Scientist: This site on the bacterial tRNA threonylcarbamoyladenosine biosynthesis protein TsaE mixes greasy side chains with glutamates. How does a 68-residue minibinder cover the former without stranding the latter's charges away from water?

The target is: MTKHTLTLHEDELEKIIALLDKNIQDRDVVVLLQGDLASGKTTLVQNYLKYNEIQSEVTSPTFCLQNVYDGDIYHYDVYNKTLEEFISLGLLEEFEKKGIHFVEWGDDTLVELLTSYGFDIIKIKIEKLENKRRYTIYA

The starting binder is: MNFTDEERREGRRRFRLMMQAILALPDDPEILAQGKAAMRELLARSPEFTDASKRILEDAMDRREAAL

Predicted structure:
Amino acid sequence: MTKHTLTLHEDELEKIIALLDKNIQDRDVVVLLQGDLASGKTTLVQNYLKYNEIQSEVTSPTFCLQNVYDGDIYHYDVYNKTLEEFISLGLLEEFEKKGIHFVEWGDDTLVELLTSYGFDIIKIKIEKLENKRRYTIYA
Amino acid sequence: MNFTDEERREGRRRFRLMMQAILALPDDPEILAQGKAAMRELLARSPEFTDASKRILEDAMDRREAAL
Repeated sequence: MTKHTLTLHEDELEKIIALLDKNIQDRDVVVLLQGDLASGKTTLVQNYLKYNEIQSEVTSPTFCLQNVYDGDIYHYDVYNKTLEEFISLGLLEEFEKKGIHFVEWGDDTLVELLTSYGFDIIKIKIEKLENKRRYTIYA
Repeated sequence: MNFTDEERREGRRRFRLMMQAILALPDDPEILAQGKAAMRELLARSPEFTDASKRILEDAMDRREAAL
């Protein structure tokens, strides 16, 4: 995986979205979002839809596990699930669907598992700083 | 080893089914030990399970045993 780091103010989020789009390259891909609570994982998904002109309303999928948005965009939150529950519920097979899969809280074990089954992976670490966020993209 | 897309899809399906079986085993130490042994034998002859998936399945059984 290649690594790229951007430290951005809230009004510069189009820059991380542009970088993400460049790495997606119209592929079917799983984008894992890692960061502490309130680091901006859901906000990144909101801005992805905004800057790609997709009108769906983005909400956190923490309690429903999966939200589906226009444009073959799937949004997951695995914070409250063990990896075993994730697998047993068939969520690994949901990633086979065409499109872009945003996964909040996916850990490196999930990255290894998905890679072993041939999924295309992008990982984004988000660190909240005082007036900025630092985005590290692994592609 | 290069898996086709169909082989990868089938491997993922079998991985889910095996995990469901592990989670459905009774909380009984003899049943869990027998299930773990049977799983290890199956995994040893099942190339459709990736090394990562095999490790995750073994960890799931170990956690079931540890929780007794």

Colleague: Mainly through its first and third helices. Every structure here, and every gain, loss or tie, is computed rather than measured. Each mutant is compared with its parent, the best design so far.

Scientist: Is predicted binding up, down or flat after Q20L/R55I?

Colleague: Down. Gln20, in helix 1, hydrogen-bonds to the backbone of the target's Ser88, whereas leucine can only lean against it. In helix 3, Ile55 forfeits arginine's salt bridge to the target's Glu112. Either loss could matter.

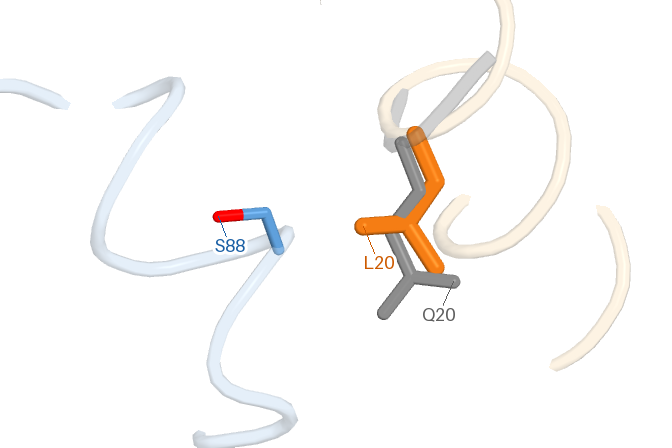
Q20L beside Ser88, with the old side chain gray, the new one orange and target residues blue. Dashes in these pictures mark polar contacts in a single prediction; the text follows the consensus of the predictions, so the two can differ.

Scientist: Does R8A/I56L make a weaker binder in the predictions?

Colleague: Stronger, in fact, so it becomes the parent. Position 8 only grazes the target's Tyr117 either way, and Leu56 meets the target's Leu83, Thr109 and Leu113 just as isoleucine does. The contacts don't explain the gain, though alanine and leucine both generally suit helices.

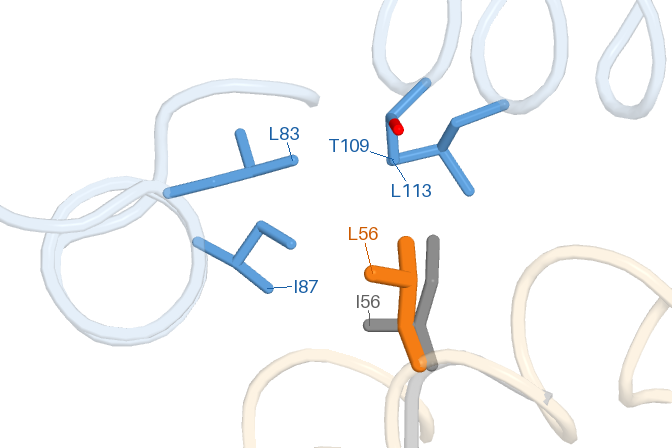
I56L among the target's Leu83, Ile87, Thr109 and Leu113.

Scientist: Where is M19K/A52E predicted to land relative to the parent?

Colleague: Far below, with no reliable placement on the target. The parent's Met19 lies against the target's Glu84 and Ile87, and Ala52 against its Glu112 and Leu113. Both mutations bring charge toward greasy surface, and Glu52 may also repel Glu112.

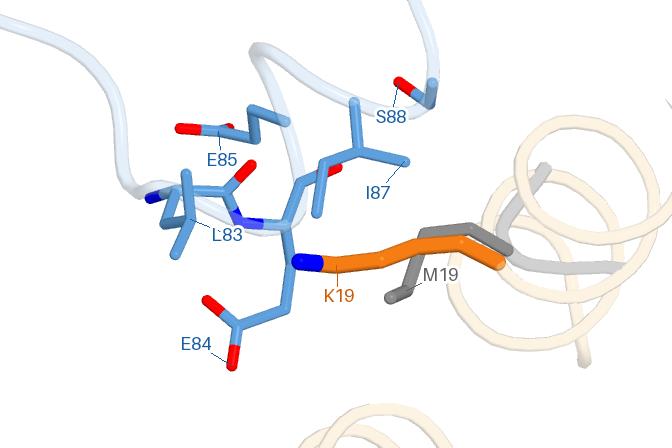
M19K, laid onto the parent's pose, near the target's Leu83, Glu84, Glu85, Ile87 and Ser88.

Scientist: Tell me what L23K/A60L does to predicted affinity.

Colleague: Lowers it sharply. Leu23 rests on the target's Glu84 and Glu85, but lysine, despite its complementary charge, settles against Ser88 instead. Leu60 presses on Glu84, which alanine only skims, so crowding is possible.

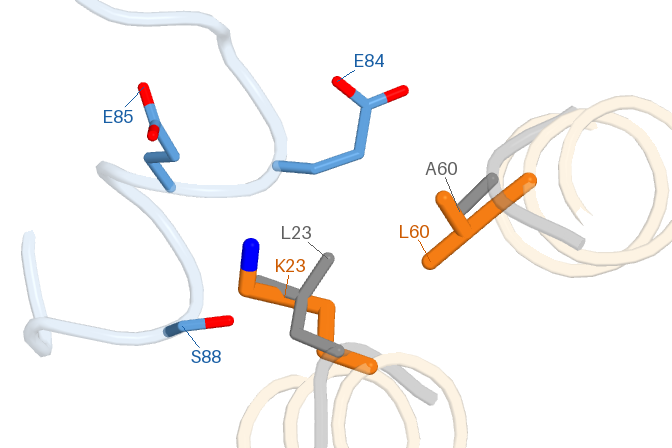
L23K/A60L with the target's Glu84, Glu85 and Ser88.

Scientist: Is it true that Q20E/L23V is predicted to bind more poorly?

Colleague: Yes, much more poorly. Glu20 has no side-chain donor for the backbone of the target's Ser88, and that hydrogen bond disappears. The shorter Val23 hardly reaches the target's Glu84 and Ser88, so both positions loosen.

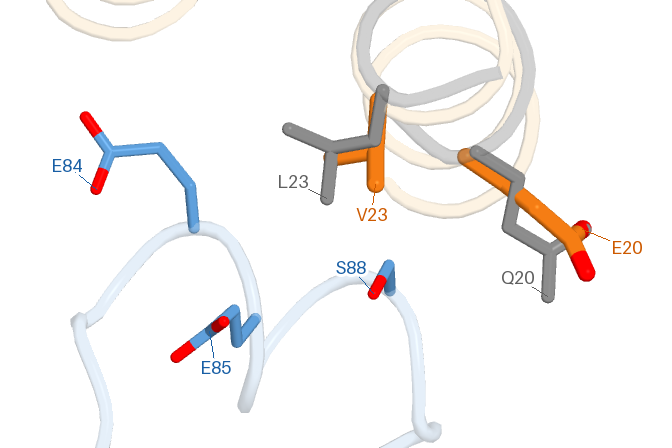
Q20E/L23V near the target's Glu84, Glu85 and Ser88.

Scientist: Up, down or flat for R13Q/S53Q?

Colleague: Far down in the predictions, and its docking is uncertain. The parent's Arg13 only brushes the target's Glu93, while Ser53 nestles against the target's Tyr117 and hydrogen-bonds to it. Glutamine may be too long there, though the mutations aren't separated.

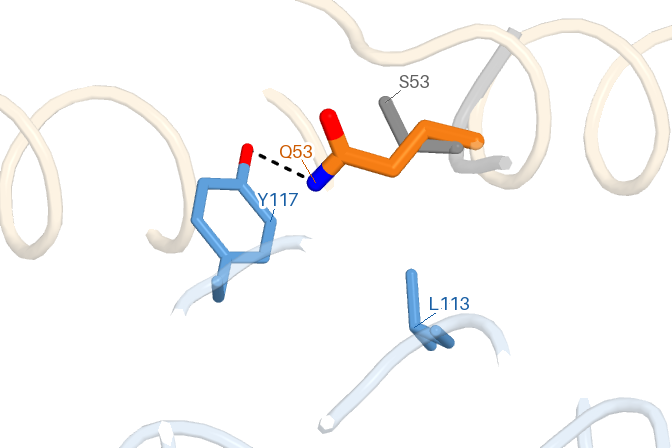
S53Q beside the target's Leu113 and Tyr117.

Scientist: Would F15P/L23F weaken modelled binding?

Colleague: Yes, greatly. Phe15 covers the target's Ile87, Leu92 and Leu113. Proline keeps Leu92 and meets Tyr117 but abandons the rest, and probably distorts helix 1, whose Arg12 also leaves Leu92. Phe23 adds contact with the target's Ser88, without rescuing the mutant.

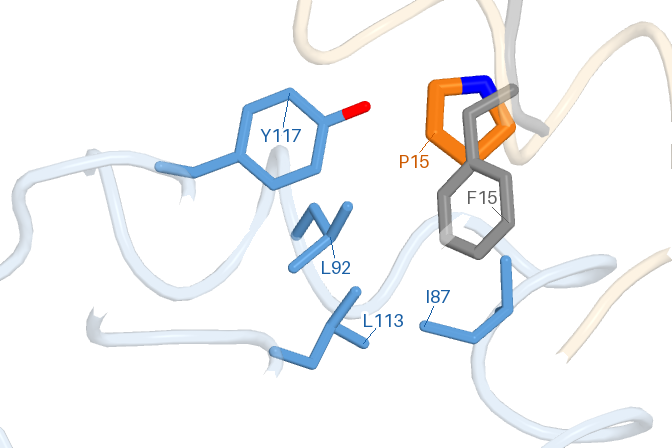
F15P among the target's Ile87, Leu92, Leu113 and Tyr117.

Scientist: Where do the predictions put R9Y/R63I?

Colleague: Far below the parent, without a trustworthy pose. The parent's Arg9 forms a salt bridge with the target's Glu96, and Arg63 with its Glu84. Neither replacement is charged, which plausibly leaves those acids poorly compensated.

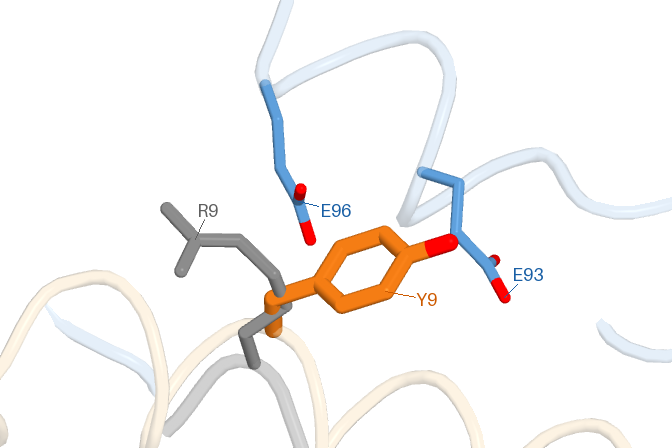
R9Y near the target's Glu93 and Glu96.

Scientist: What does R13K/L23I do to computed affinity?

Colleague: Leaves it about unchanged, so the parent stays. Lys13 keeps arginine's charge and its marginal contact with the target's Glu93. Ile23 touches the target's Glu84 and Glu85 more lightly than leucine, suggesting that close contact there is dispensable.

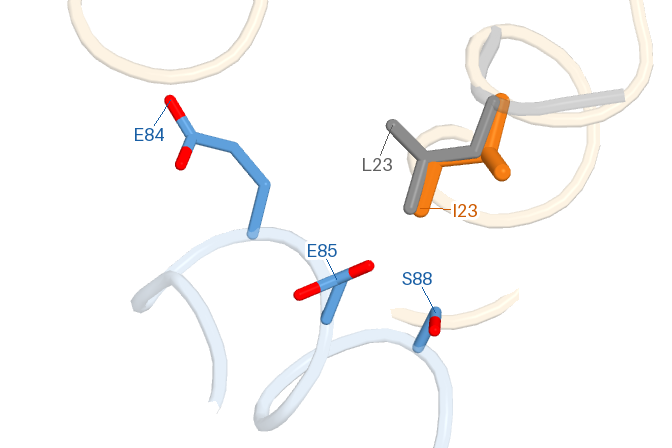
L23I beside the target's Glu84, Glu85 and Ser88.

Scientist: Should I expect R12N/M19V to bind more poorly?

Colleague: Yes, far more poorly, by prediction. Arg12 stretches across the target's Leu92, Tyr117 and Phe119 and pairs with its Glu96. Asparagine trades that salt bridge for a hydrogen bond and loses Phe119. Val19 keeps methionine's partners and adds the target's Ser88, but the binder's Leu56 slips off Leu113. Lost reach and charge at 12 may contribute.

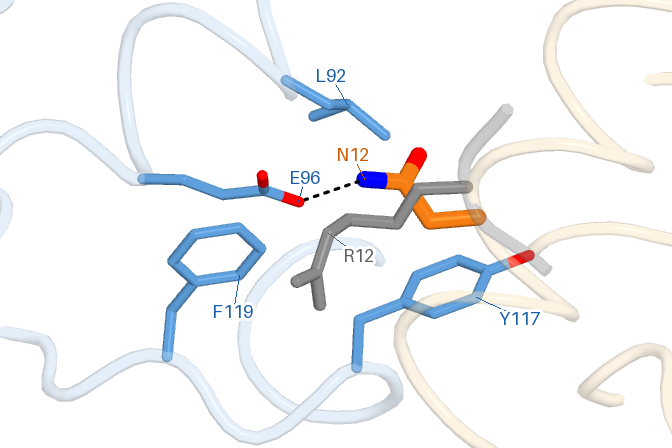
R12N with the target's Leu92, Glu96, Tyr117 and Phe119.

Scientist: And predicted binding after F15L/F49L: up, down or flat?

Colleague: Up, making this the parent. Leu15 keeps the target's Ile87 and Leu113 but releases Leu92. In the loop, Leu49 just reaches the target's Tyr117, where phenylalanine has no lasting contact. The binder's Phe3 now meets Tyr117 too, and Gly11's backbone hydrogen-bonds to it. Perhaps the smaller side chains let the binder settle around that tyrosine.

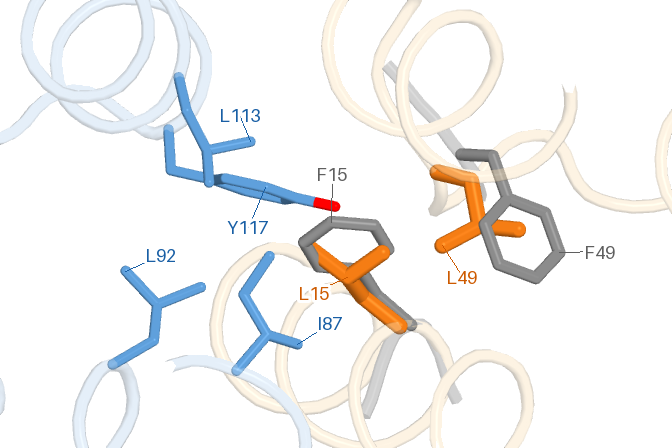
F15L/F49L with the target's Ile87, Leu92, Leu113 and Tyr117.

Scientist: Is L15H/E65I predicted to be a weaker binder?

Colleague: Just equivalent, so it isn't kept. His15 regains the target's Leu92, while position 65 stays off the interface. The backbone of the binder's Thr50 gains a hydrogen bond to Tyr117, and Leu56 exchanges the target's Leu83 for Thr109, with no net benefit.

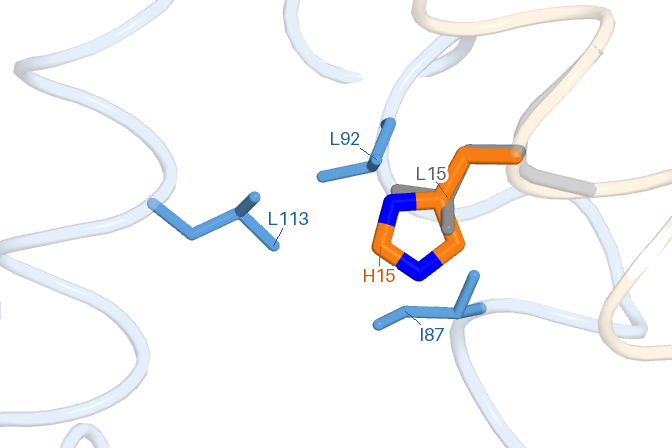
L15H among the target's Ile87, Leu92 and Leu113.

Scientist: Where does L15H/A52V land in the predictions?

Colleague: Above the parent, which it replaces. His15 again reaches Leu92, with the same changes at Thr50 and Leu56. Val52 keeps alanine's contacts with the target's Glu112 and Leu113 and adds Ser116. The previous mutant's tie points toward valine filling spare room, although E65I could have masked a benefit from histidine.

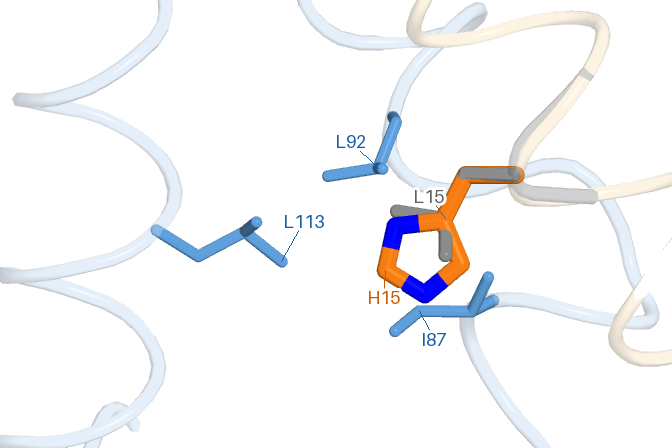
L15H in this mutant, with the target's Ile87, Leu92 and Leu113.

Scientist: Tell me what R16Y/M19R does to expected affinity.

Colleague: Lowers it steeply, and no dependable complex emerges. The parent's Arg16 lies along the target's Ser88 and Gly90 and forms a salt bridge with Glu93, which tyrosine cannot do. Arg19 would put charge where methionine covers the target's Ile87, another likely cost.

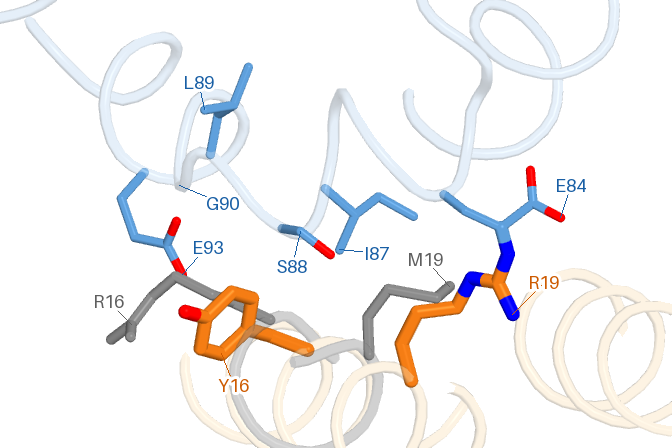
R16Y/M19R near the target's Glu84, Ile87, Ser88, Leu89, Gly90 and Glu93.

Scientist: Is it true that R12K/R13K binds more poorly in the model?

Colleague: Yes, though the contacts don't show why. Lys12 retains all of arginine's partners, including the salt bridge to the target's Glu96, and position 13 stays peripheral. Since R13K also appears in a neutral mutant, I suspect position 12 prefers arginine's broad, flat tip.

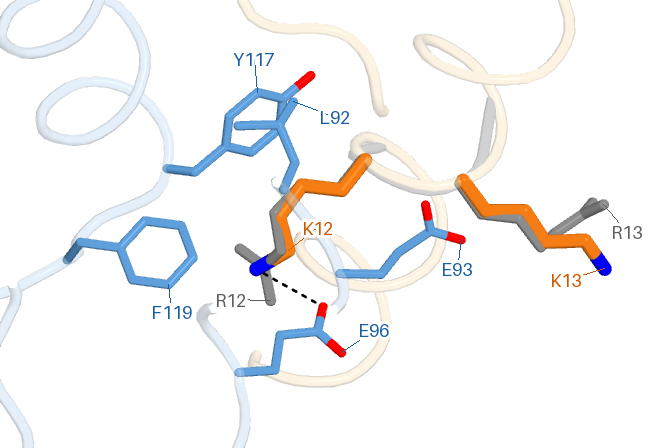
R12K/R13K with the target's Leu92, Glu93, Glu96, Tyr117 and Phe119.

Scientist: Up, down or flat with E48F/V52H?

Colleague: Predicted binding is down. Loop position 48 only skims the target's Tyr117 either way. His52 keeps valine's partners, but the binder's Arg55 loses its salt bridge to the target's Glu112, perhaps displaced by the larger ring.

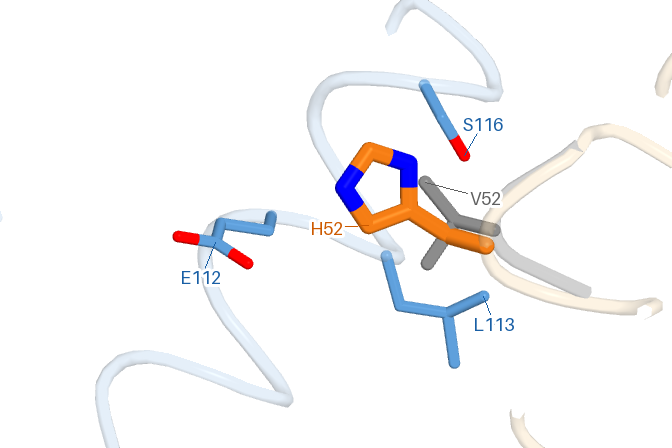
V52H beside the target's Glu112, Leu113 and Ser116.

Scientist: Which design comes out best overall?

Colleague: The one carrying R8A/F15H/F49L/A52V/I56L, with a confidently modelled interface and predicted binding far above the start.

Its sequence is: MNFTDEEAREGRRRHRLMMQAILALPDDPEILAQGKAAMRELLARSPELTDVSKRLLEDAMDRREAAL

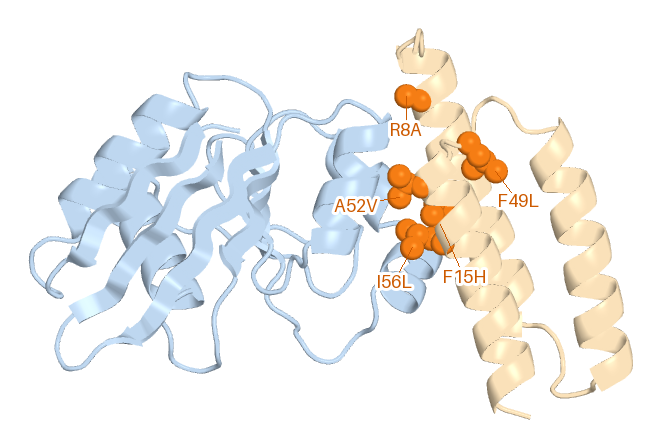
The final complex, with the target pale blue, the binder pale orange and side chains differing from the start as orange spheres.

Scientist: So what does this target want from a binder?

Colleague: The predictions favor a snug, uncharged center edged with arginines, though paired mutations leave individual credit uncertain. The binder's His15, Met19, Val52 and Leu56 together cover the target's Ile87, Leu92 and Leu113, and position 15 also accommodates leucine or phenylalanine. Arg9 and Arg12 face the target's Glu96, Arg16 its Glu93, Arg55 its Glu112 and Arg63 its Glu84. Gln20 supplies a donor for the backbone of the target's Ser88, while the small polar Thr50 and Ser53 hydrogen-bond around its Ser116 and Tyr117.

The predictions argue against stripping those arginines or hydrogen bonds, putting charge at 19 or 52, placing proline at 15, or adding much bulk at 52, 53 or 60.